# Tuning a minibinder against a TPR-like protein from Bacillariaceae

The target, a TPR-like protein or possibly one domain of it: MVATCYKENWSIVFDSSIQRIEEQFQPSQLDNIILLNQPLIQRDEEEEYNNSVLKKILNDVQDAQTRYGLGHEKVAVSYSALGLIRLHMQRDPEAARRCHEYALTIFREKRLAKQIATTLNDIAFCYERLNLPDVALQHYGHSLRIFESERISEDNPQLISTRRAILRMQRR

The starting minibinder, 65 residues long: MSRRRREARKRFRGFARFFANQLQHTHDEDKRDKLYASFNWYAELYIELMEELEEEEEEEEERER

The predicted pose of the binder on its target:
Amino acid sequence: MVATCYKENWSIVFDSSIQRIEEQFQPSQLDNIILLNQPLIQRDEEEEYNNSVLKKILNDVQDAQTRYGLGHEKVAVSYSALGLIRLHMQRDPEAARRCHEYALTIFREKRLAKQIATTLNDIAFCYERLNLPDVALQHYGHSLRIFESERISEDNPQLISTRRAILRMQRR
Amino acid sequence: MSRRRREARKRFRGFARFFANQLQHTHDEDKRDKLYASFNWYAELYIELMEELEEEEEEEEERER
């Protein structure tokens, strides 16, 4: 199977996810979703934009804790968002892992299977970036077992990413 | 439309633009795969949040009848 086929499939899956989200918005609200079709943020503006996003997420974490209490699933969602920012924007996998571990604790207490599996993937990727492939593989494996138990569609981007990550960890 | 739904939508749009920008500046296939998966996961959580907020608004409207 050639990489170009997978590249095209990823673009289709990504577009499909955006389309589902756009179907949830009213027409006047779609203007901001079209941002994905806007010109790239210039490199000299990127740092300011990223700092703005980070500030908003930190405020979201505080607001969720105040509004819902520390053990609420909406607080876990806020920490998951912060973890994604710490990993992908700040490139700090250890800080990201801590955010995801906190979210995982809450998702487990609430028995939210899809959220548990996805968070295990996020933690596994953090361990992969920390060069701990055996630990990463254990977490990816646990996530895969949950996805299979929940009968998640093979088209799900998290499941696809999990299977590829397992192969990647086994080859390295 | 409630203030909570508007703020949640603004948060999602910020994330969507961030991931789109990262994807266009990242060429490593494994990193792009993870970025794409992360965006789709957050989008699913956002859809669930919007559905919950809509249900809360419908319940409030019924109580105020």

The site is mostly helical, with a few loop residues, and mixes nonpolar, polar and charged side chains. The binder has two helices, and every substitution is made in the binder. All structures and binding outcomes here come from prediction, not measurement.

## 1. Gln24→Lys

Gln24, in the first helix, has no contacts to assign, because the starting design cannot be placed reliably on the target. The prediction is essentially unchanged by lysine. The placement stays uncertain, and the starting design remains the running best.

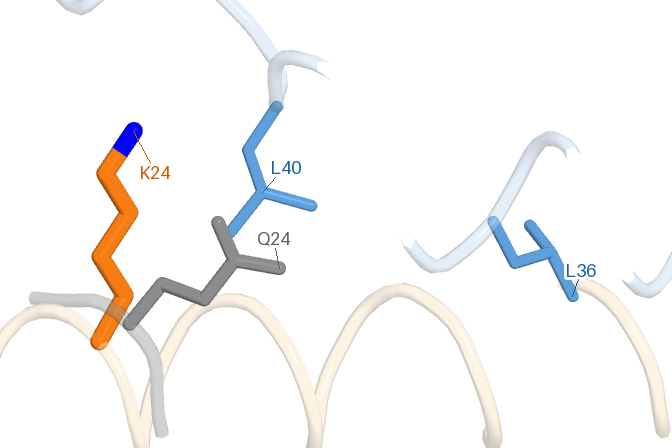
Gln24→Lys with target Leu36 and Leu40, showing the old side chain in gray, the new one in orange and target residues in blue. The close-ups each come from a single predicted structure, whose polar contacts are dashed; the text counts only contacts that most of the models share.

## 2. Phe19→Leu

Phe19 is also in the first helix, with its partners likewise undefined. Leucine is predicted to improve binding greatly, and this mutant becomes the running best. Leu19 makes no consistent target contact, so contacts don't explain the gain. Perhaps the smaller side chain lets the helices settle into a better fit.

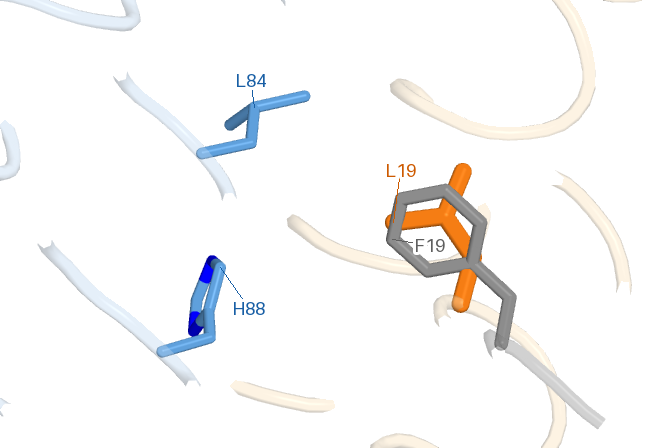
Phe19→Leu with target Leu84 and His88.

## 3. Ala16→Ile/Arg32→Met/Ile47→His/Glu51→Gln

Ala16 has no regular partner, while Arg32, Ile47 and Glu51 in the second helix only graze target Tyr6, Arg20 and Gln24, respectively. The mutant comes out far behind in the prediction and has no reliable placement. Lightly engaged positions may still matter to the fold, but no single substitution can be blamed.

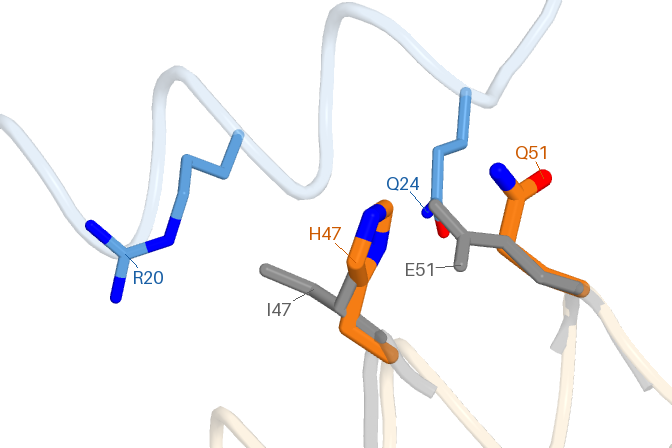
Ile47→His and Glu51→Gln, overlaid on the earlier pose, with target Arg20 and Gln24.

## 4. Glu29→Val/Arg32→Thr/Ala37→Glu/Glu44→Ala

All four lie in the second helix. Glu29 and Arg32 brush target Tyr6, and Glu44 has no lasting contact. Ala37 rests against target Pro157 and Gln158, with a backbone hydrogen bond to the latter.

The set is predicted to be severely damaging, leaving the binder's position uncertain. Crowding at position 37 is one possibility, though the effects can't be separated.

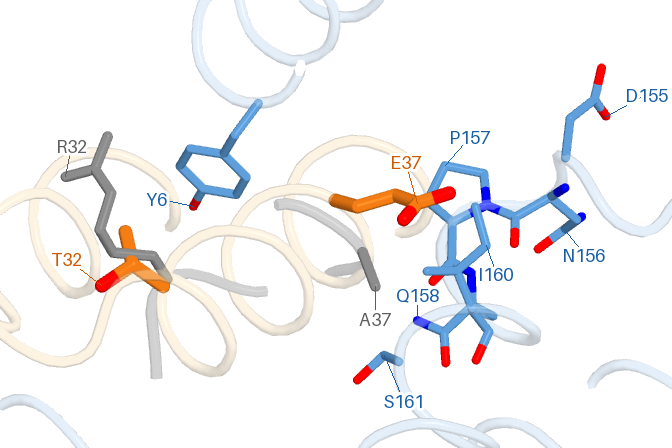
Ala37→Glu and Arg32→Thr, overlaid on the earlier pose, with target residues including Tyr6, Pro157 and Gln158.

## 5. Gln22→Ile

Gln22, in the first helix, lies against target His88. With isoleucine, the binder is predicted to bind much worse, and no dependable pose emerges. A nonpolar side chain that branches next to the backbone may fit this histidine less well than flexible, polar glutamine.

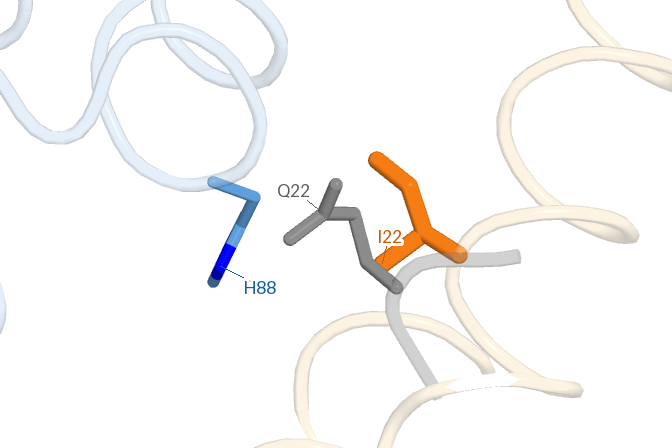
Gln22→Ile with target His88.

## 6. Ala37→Ile

This time Ala37, the small residue facing target Pro157 and Gln158, changes alone. The mutant underperforms badly in silico and loses its defined placement. The helix probably approaches the target too closely here to accommodate a bulky side chain.

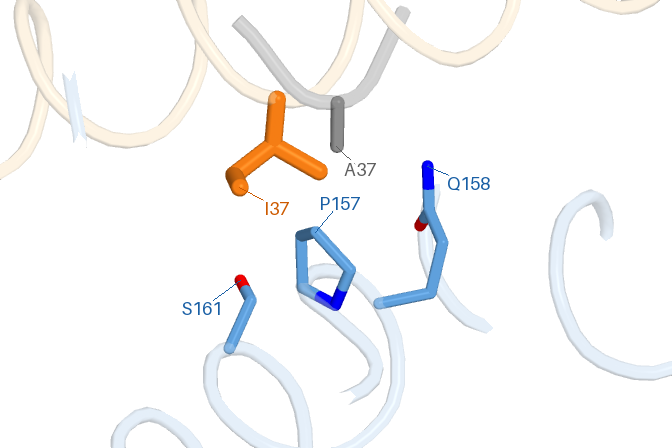
Ala37→Ile with target Pro157, Gln158 and Ser161.

## 7. Phe15→Tyr

Phe15 sets its ring against a nonpolar patch of target Ile57, Ala81, Leu84 and Ile85. Adding a hydroxyl is predicted to impair binding sharply.

Tyr15 keeps Ile57 and Ala81 and hydrogen-bonds to target Asp60, but loses Leu84 and Ile85. Binder Tyr42 also loses its hydrogen bond to the backbone of target Val77. The new polar contact seems to come at the cost of a well-seated ring.

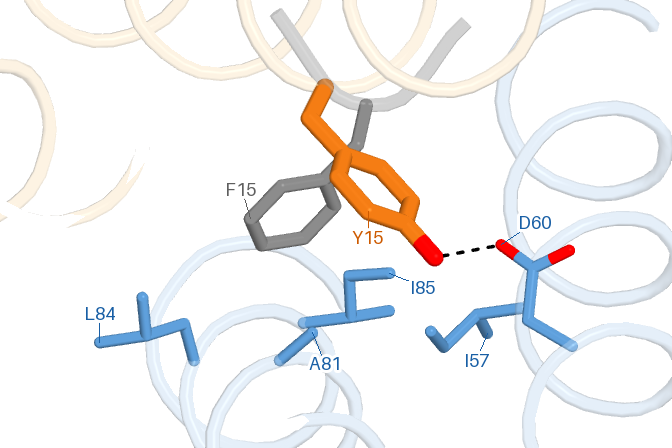
Phe15→Tyr with target Ile57, Asp60, Ala81, Leu84 and Ile85.

## 8. Ala16→Asp/Phe18→Leu/Gln22→Lys/Tyr36→Phe

Ala16 has no steady partner, and Gln22 touches target His88. Phe18 packs against target Val53, Ile85 and Met89, with a backbone hydrogen bond to Tyr49. Tyr36 contacts target Trp10 and Pro157.

In the prediction, this mutant falls far behind and cannot be placed with confidence. Shrinking Phe18 or adding charges to the interface could each contribute, and Gln22 has already proved sensitive alone.

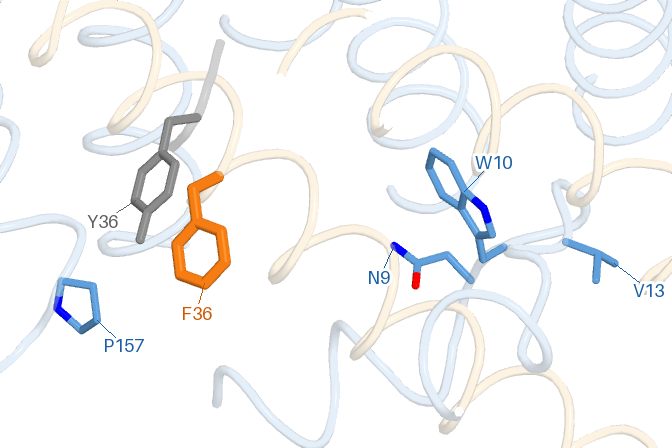
Tyr36→Phe with target Asn9, Trp10, Val13 and Pro157.

## 9. Asp33→Glu

Asp33, in the second helix, forms a salt bridge with target Arg164. Although glutamate keeps the charge, it is predicted to be highly damaging, and the pose becomes unreliable. The extra methylene may put the carboxylate in the wrong place for that pairing.

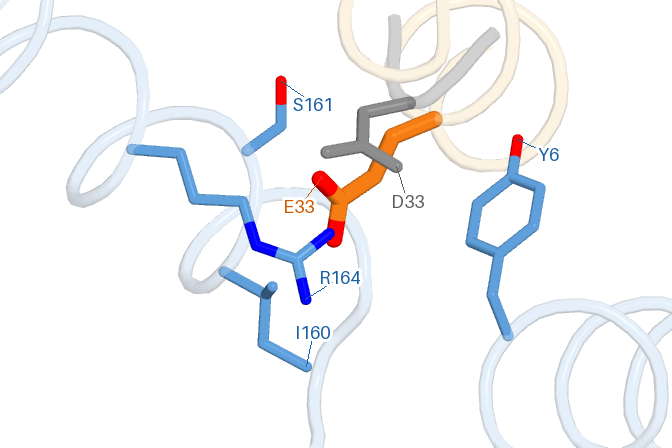
Asp33→Glu, overlaid on the earlier pose, with target Arg164 and nearby Tyr6, Ile160 and Ser161.

## 10. Phe39→Leu

Phe39 leans from the second helix onto target Phe14 and Ser17. Leucine fares far worse in silico, with no trustworthy placement. It is still hydrophobic, but probably can't supply the reach and flat surface of a ring.

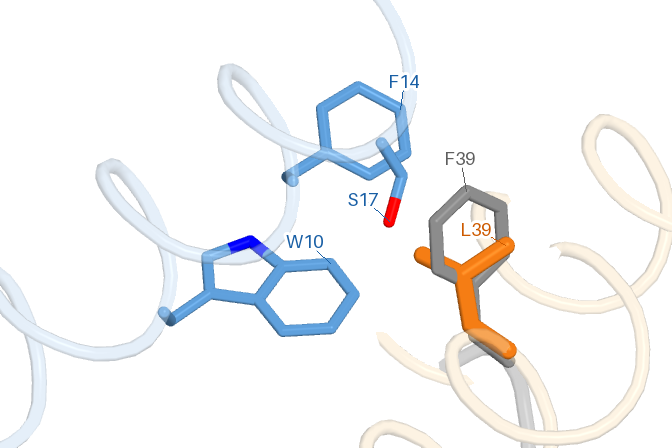
Phe39→Leu, overlaid on the earlier pose, with target Trp10, Phe14 and Ser17.

## 11. Arg4→Lys

Arg4, near the start of the first helix, sits close to the like charge of target Arg67. Lysine is predicted to be tolerated, with no clear gain, so the running best stands. Lys4 only skims Arg67, and binder Ala20 picks up target Trp10. Position 4 looks peripheral.

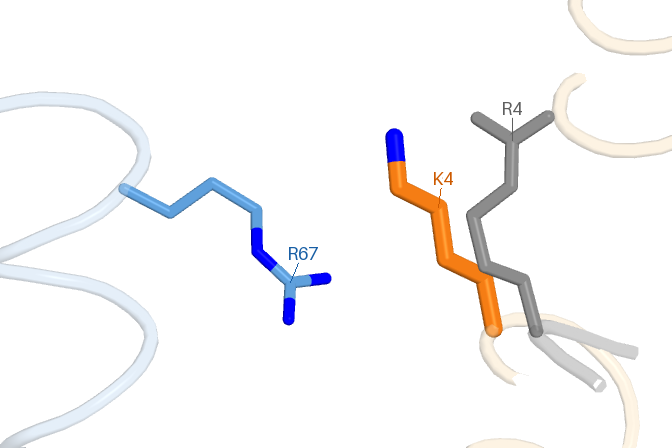
Arg4→Lys with target Arg67.

## 12. Lys34→His

Lys34, in the second helix, forms a salt bridge with target Asp122 and packs against Phe125. Histidine comes out far ahead in the prediction and joins Leu19 in the running best.

His34 hydrogen-bonds to both target Asp122 and His88, and packs against His88 and Phe125. Binder Lys31 gains a hydrogen bond to the His88 backbone and binder Trp41 meets target Gln158, while Ala37 loses target Pro157. A compact ring that can both donate and accept hydrogen bonds probably suits this polar, aromatic spot better than a flexible cation.

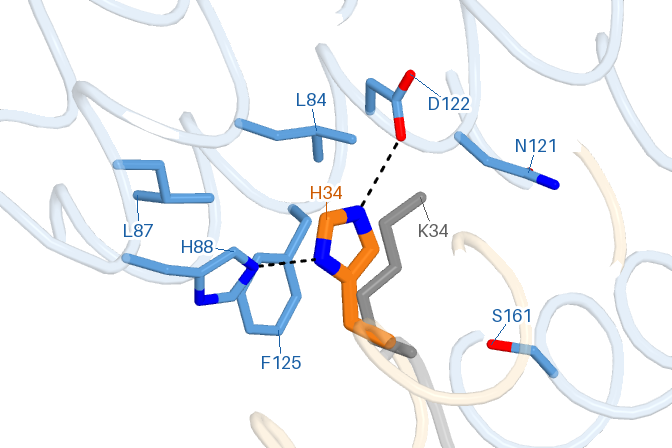
Lys34→His with target residues including His88, Asp122 and Phe125.

## 13. Phe15→Met

In the current pose, Phe15 covers target Ala81, Leu84 and Ile85. Methionine is predicted to bind much worse. It touches all three and Ile57 too, and binder Arg11 no longer sits near the like charge of target Arg67, so the contacts don't explain the loss. Taken with the tyrosine mutant, this suggests a preference for a rigid, wholly nonpolar ring.

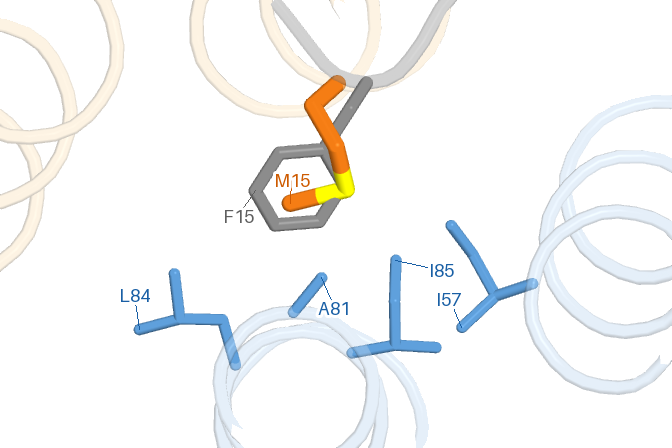
Phe15→Met with target Ile57, Ala81, Leu84 and Ile85.

## 14. Glu44→Asp

Glu44 has no persistent target partner at this stage. Shortening it to aspartate is predicted to impair binding.

Yet Asp44 forms a salt bridge with target Arg20, and binder Asn21, His25 and Ala43 gain contacts with target Glu46, Arg43 and Ile21, respectively. Aspartate's lower helix propensity may outweigh these additions.

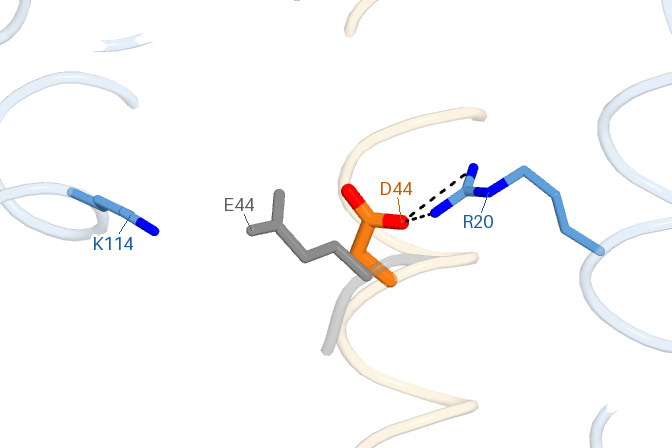
Glu44→Asp with target Arg20 and Lys114.

## 15. Ala37→Tyr

Ala37 still packs against target Gln158 and hydrogen-bonds to it through the backbone. The tyrosine mutant underperforms by a wide margin in silico.

Tyr37 reaches target Asn121, Gln158 and Ser161 and hydrogen-bonds to Asp122, but the backbone bond is gone. As with isoleucine, bulk probably prevents a close approach.

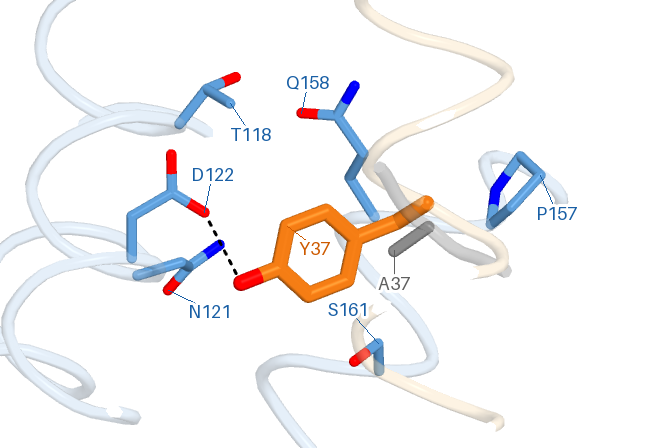
Ala37→Tyr with target residues including Asn121, Asp122, Gln158 and Ser161.

## 16. Arg13→Leu/Gly14→Val/Ala20→Asn/Tyr36→Met

In the first helix, Arg13 packs against target Asn32, Gly14 grazes target Tyr49, and Ala20 has no stable contact. Tyr36, in the second, touches target Trp10, Val13 and Pro157. The combination is predicted to be advantageous, and all four substitutions enter the running best.

Leu13 finds nonpolar partners in target Ile18 and Leu35, and Val14 rests on target Lys56. Asn20 hydrogen-bonds to target Trp10 and packs against Phe14, while Met36 contacts target Lys7 and Trp10. Binder Arg9, Phe39 and Ile47 also gain packing on target Glu22, Ile18 and Phe25, respectively. Better hydrophobic matching and the removal of a helix-weakening glycine are plausible reasons, but the credit belongs to the group.

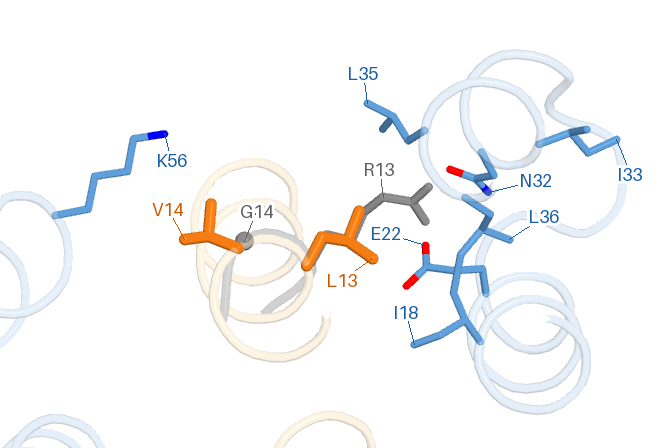
Arg13→Leu and Gly14→Val with target residues including Ile18, Asn32, Leu35 and Lys56.

## 17. Gln22→Leu/Asn40→His/Glu44→Pro/Glu51→Leu

Gln22 contacts target His88, Asn40 touches target Pro157, and Glu51 brushes target Phe25. Glu44 now forms a salt bridge with target Lys114. The prediction puts this mutant far behind the running best.

Leu22 and His40 keep their predecessors' partners and Leu51 packs against Phe25, but Pro44 loses the salt bridge and only grazes target Ile21 and Gln24. The pose shifts toward target Gln29 and Leu36, and the contacts of binder Arg11, Leu13 and Asn20 with target Asp60, Leu35 and Trp10 disappear. Proline within a helix is a natural suspect, though it isn't tested alone.

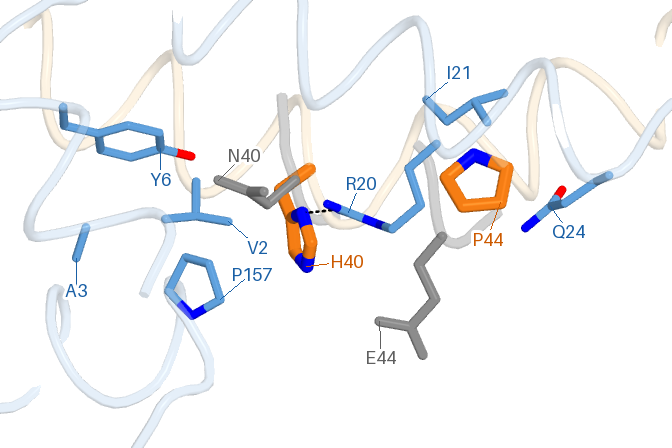
Asn40→His and Glu44→Pro with target residues including Ile21, Gln24 and Pro157.

## 18. Arg4→Glu

Arg4 now has no consistent target contact. Reversing its charge leaves predicted binding about the same, and the substitution is not kept. Glu4 forms a salt bridge with target Arg67, and binder Met36 and Glu54 pick up target Tyr6 and Phe25. As with lysine, this end of the helix seems to contribute little.

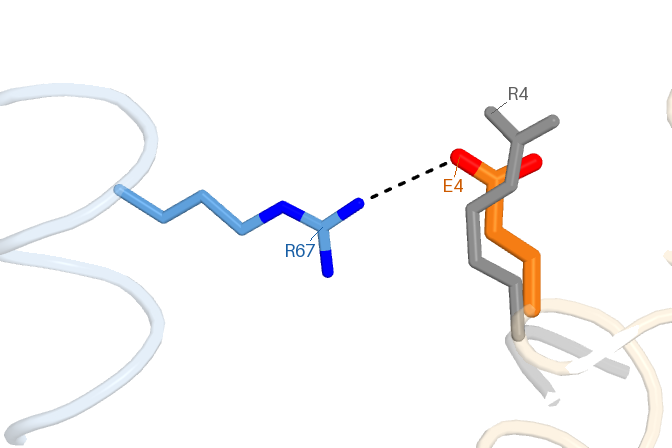
Arg4→Glu with target Arg67.

## The overall best design

Mutant 16 is the best overall, carrying Arg13→Leu/Gly14→Val/Phe19→Leu/Ala20→Asn/Lys34→His/Tyr36→Met. It is predicted to bind far better than the start, with a confidently modelled interface.

Its sequence: MSRRRREARKRFLVFARFLNNQLQHTHDEDKRDHLMASFNWYAELYIELMEELEEEEEEEEERER

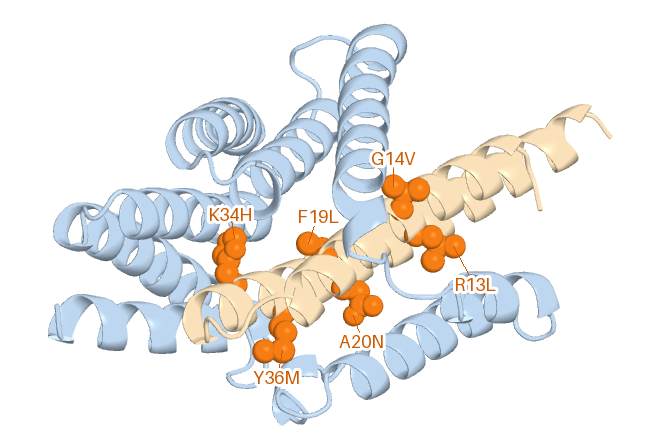
The final complex, with the target in pale blue, the binder in pale orange and side chains that differ from the start as orange spheres.

## What this target wants from a binder

The predictions favor phenylalanine at binder position 15, on target Ala81, Leu84 and Ile85, and at 39, on target Trp10, Phe14, Ser17 and Ile18. Binder Phe18 and Leu13 extend the nonpolar packing, though neither is tested alone. Leucine is strongly preferred to phenylalanine at 19, despite having no steady target contact.

Among polar positions, they favor histidine at 34, linking target His88 and Asp122, and glutamine at 22, beside that same His88. The preferred acids are short aspartate at 33, paired with target Lys7 and Arg164, and glutamate at 44, paired with target Lys114. Position 37 does best as a small alanine against target Gln158. Val14, Asn20 and Met36 are supported only together with Leu13, and position 4 tolerates either charge.

The predictions argue against bulk at 37, replacing the rings at 15 or 39, and changing the length of the acids at 33 or 44. They also caution against counting on extra polar contacts, since a new hydrogen bond or salt bridge repeatedly brings no predicted gain.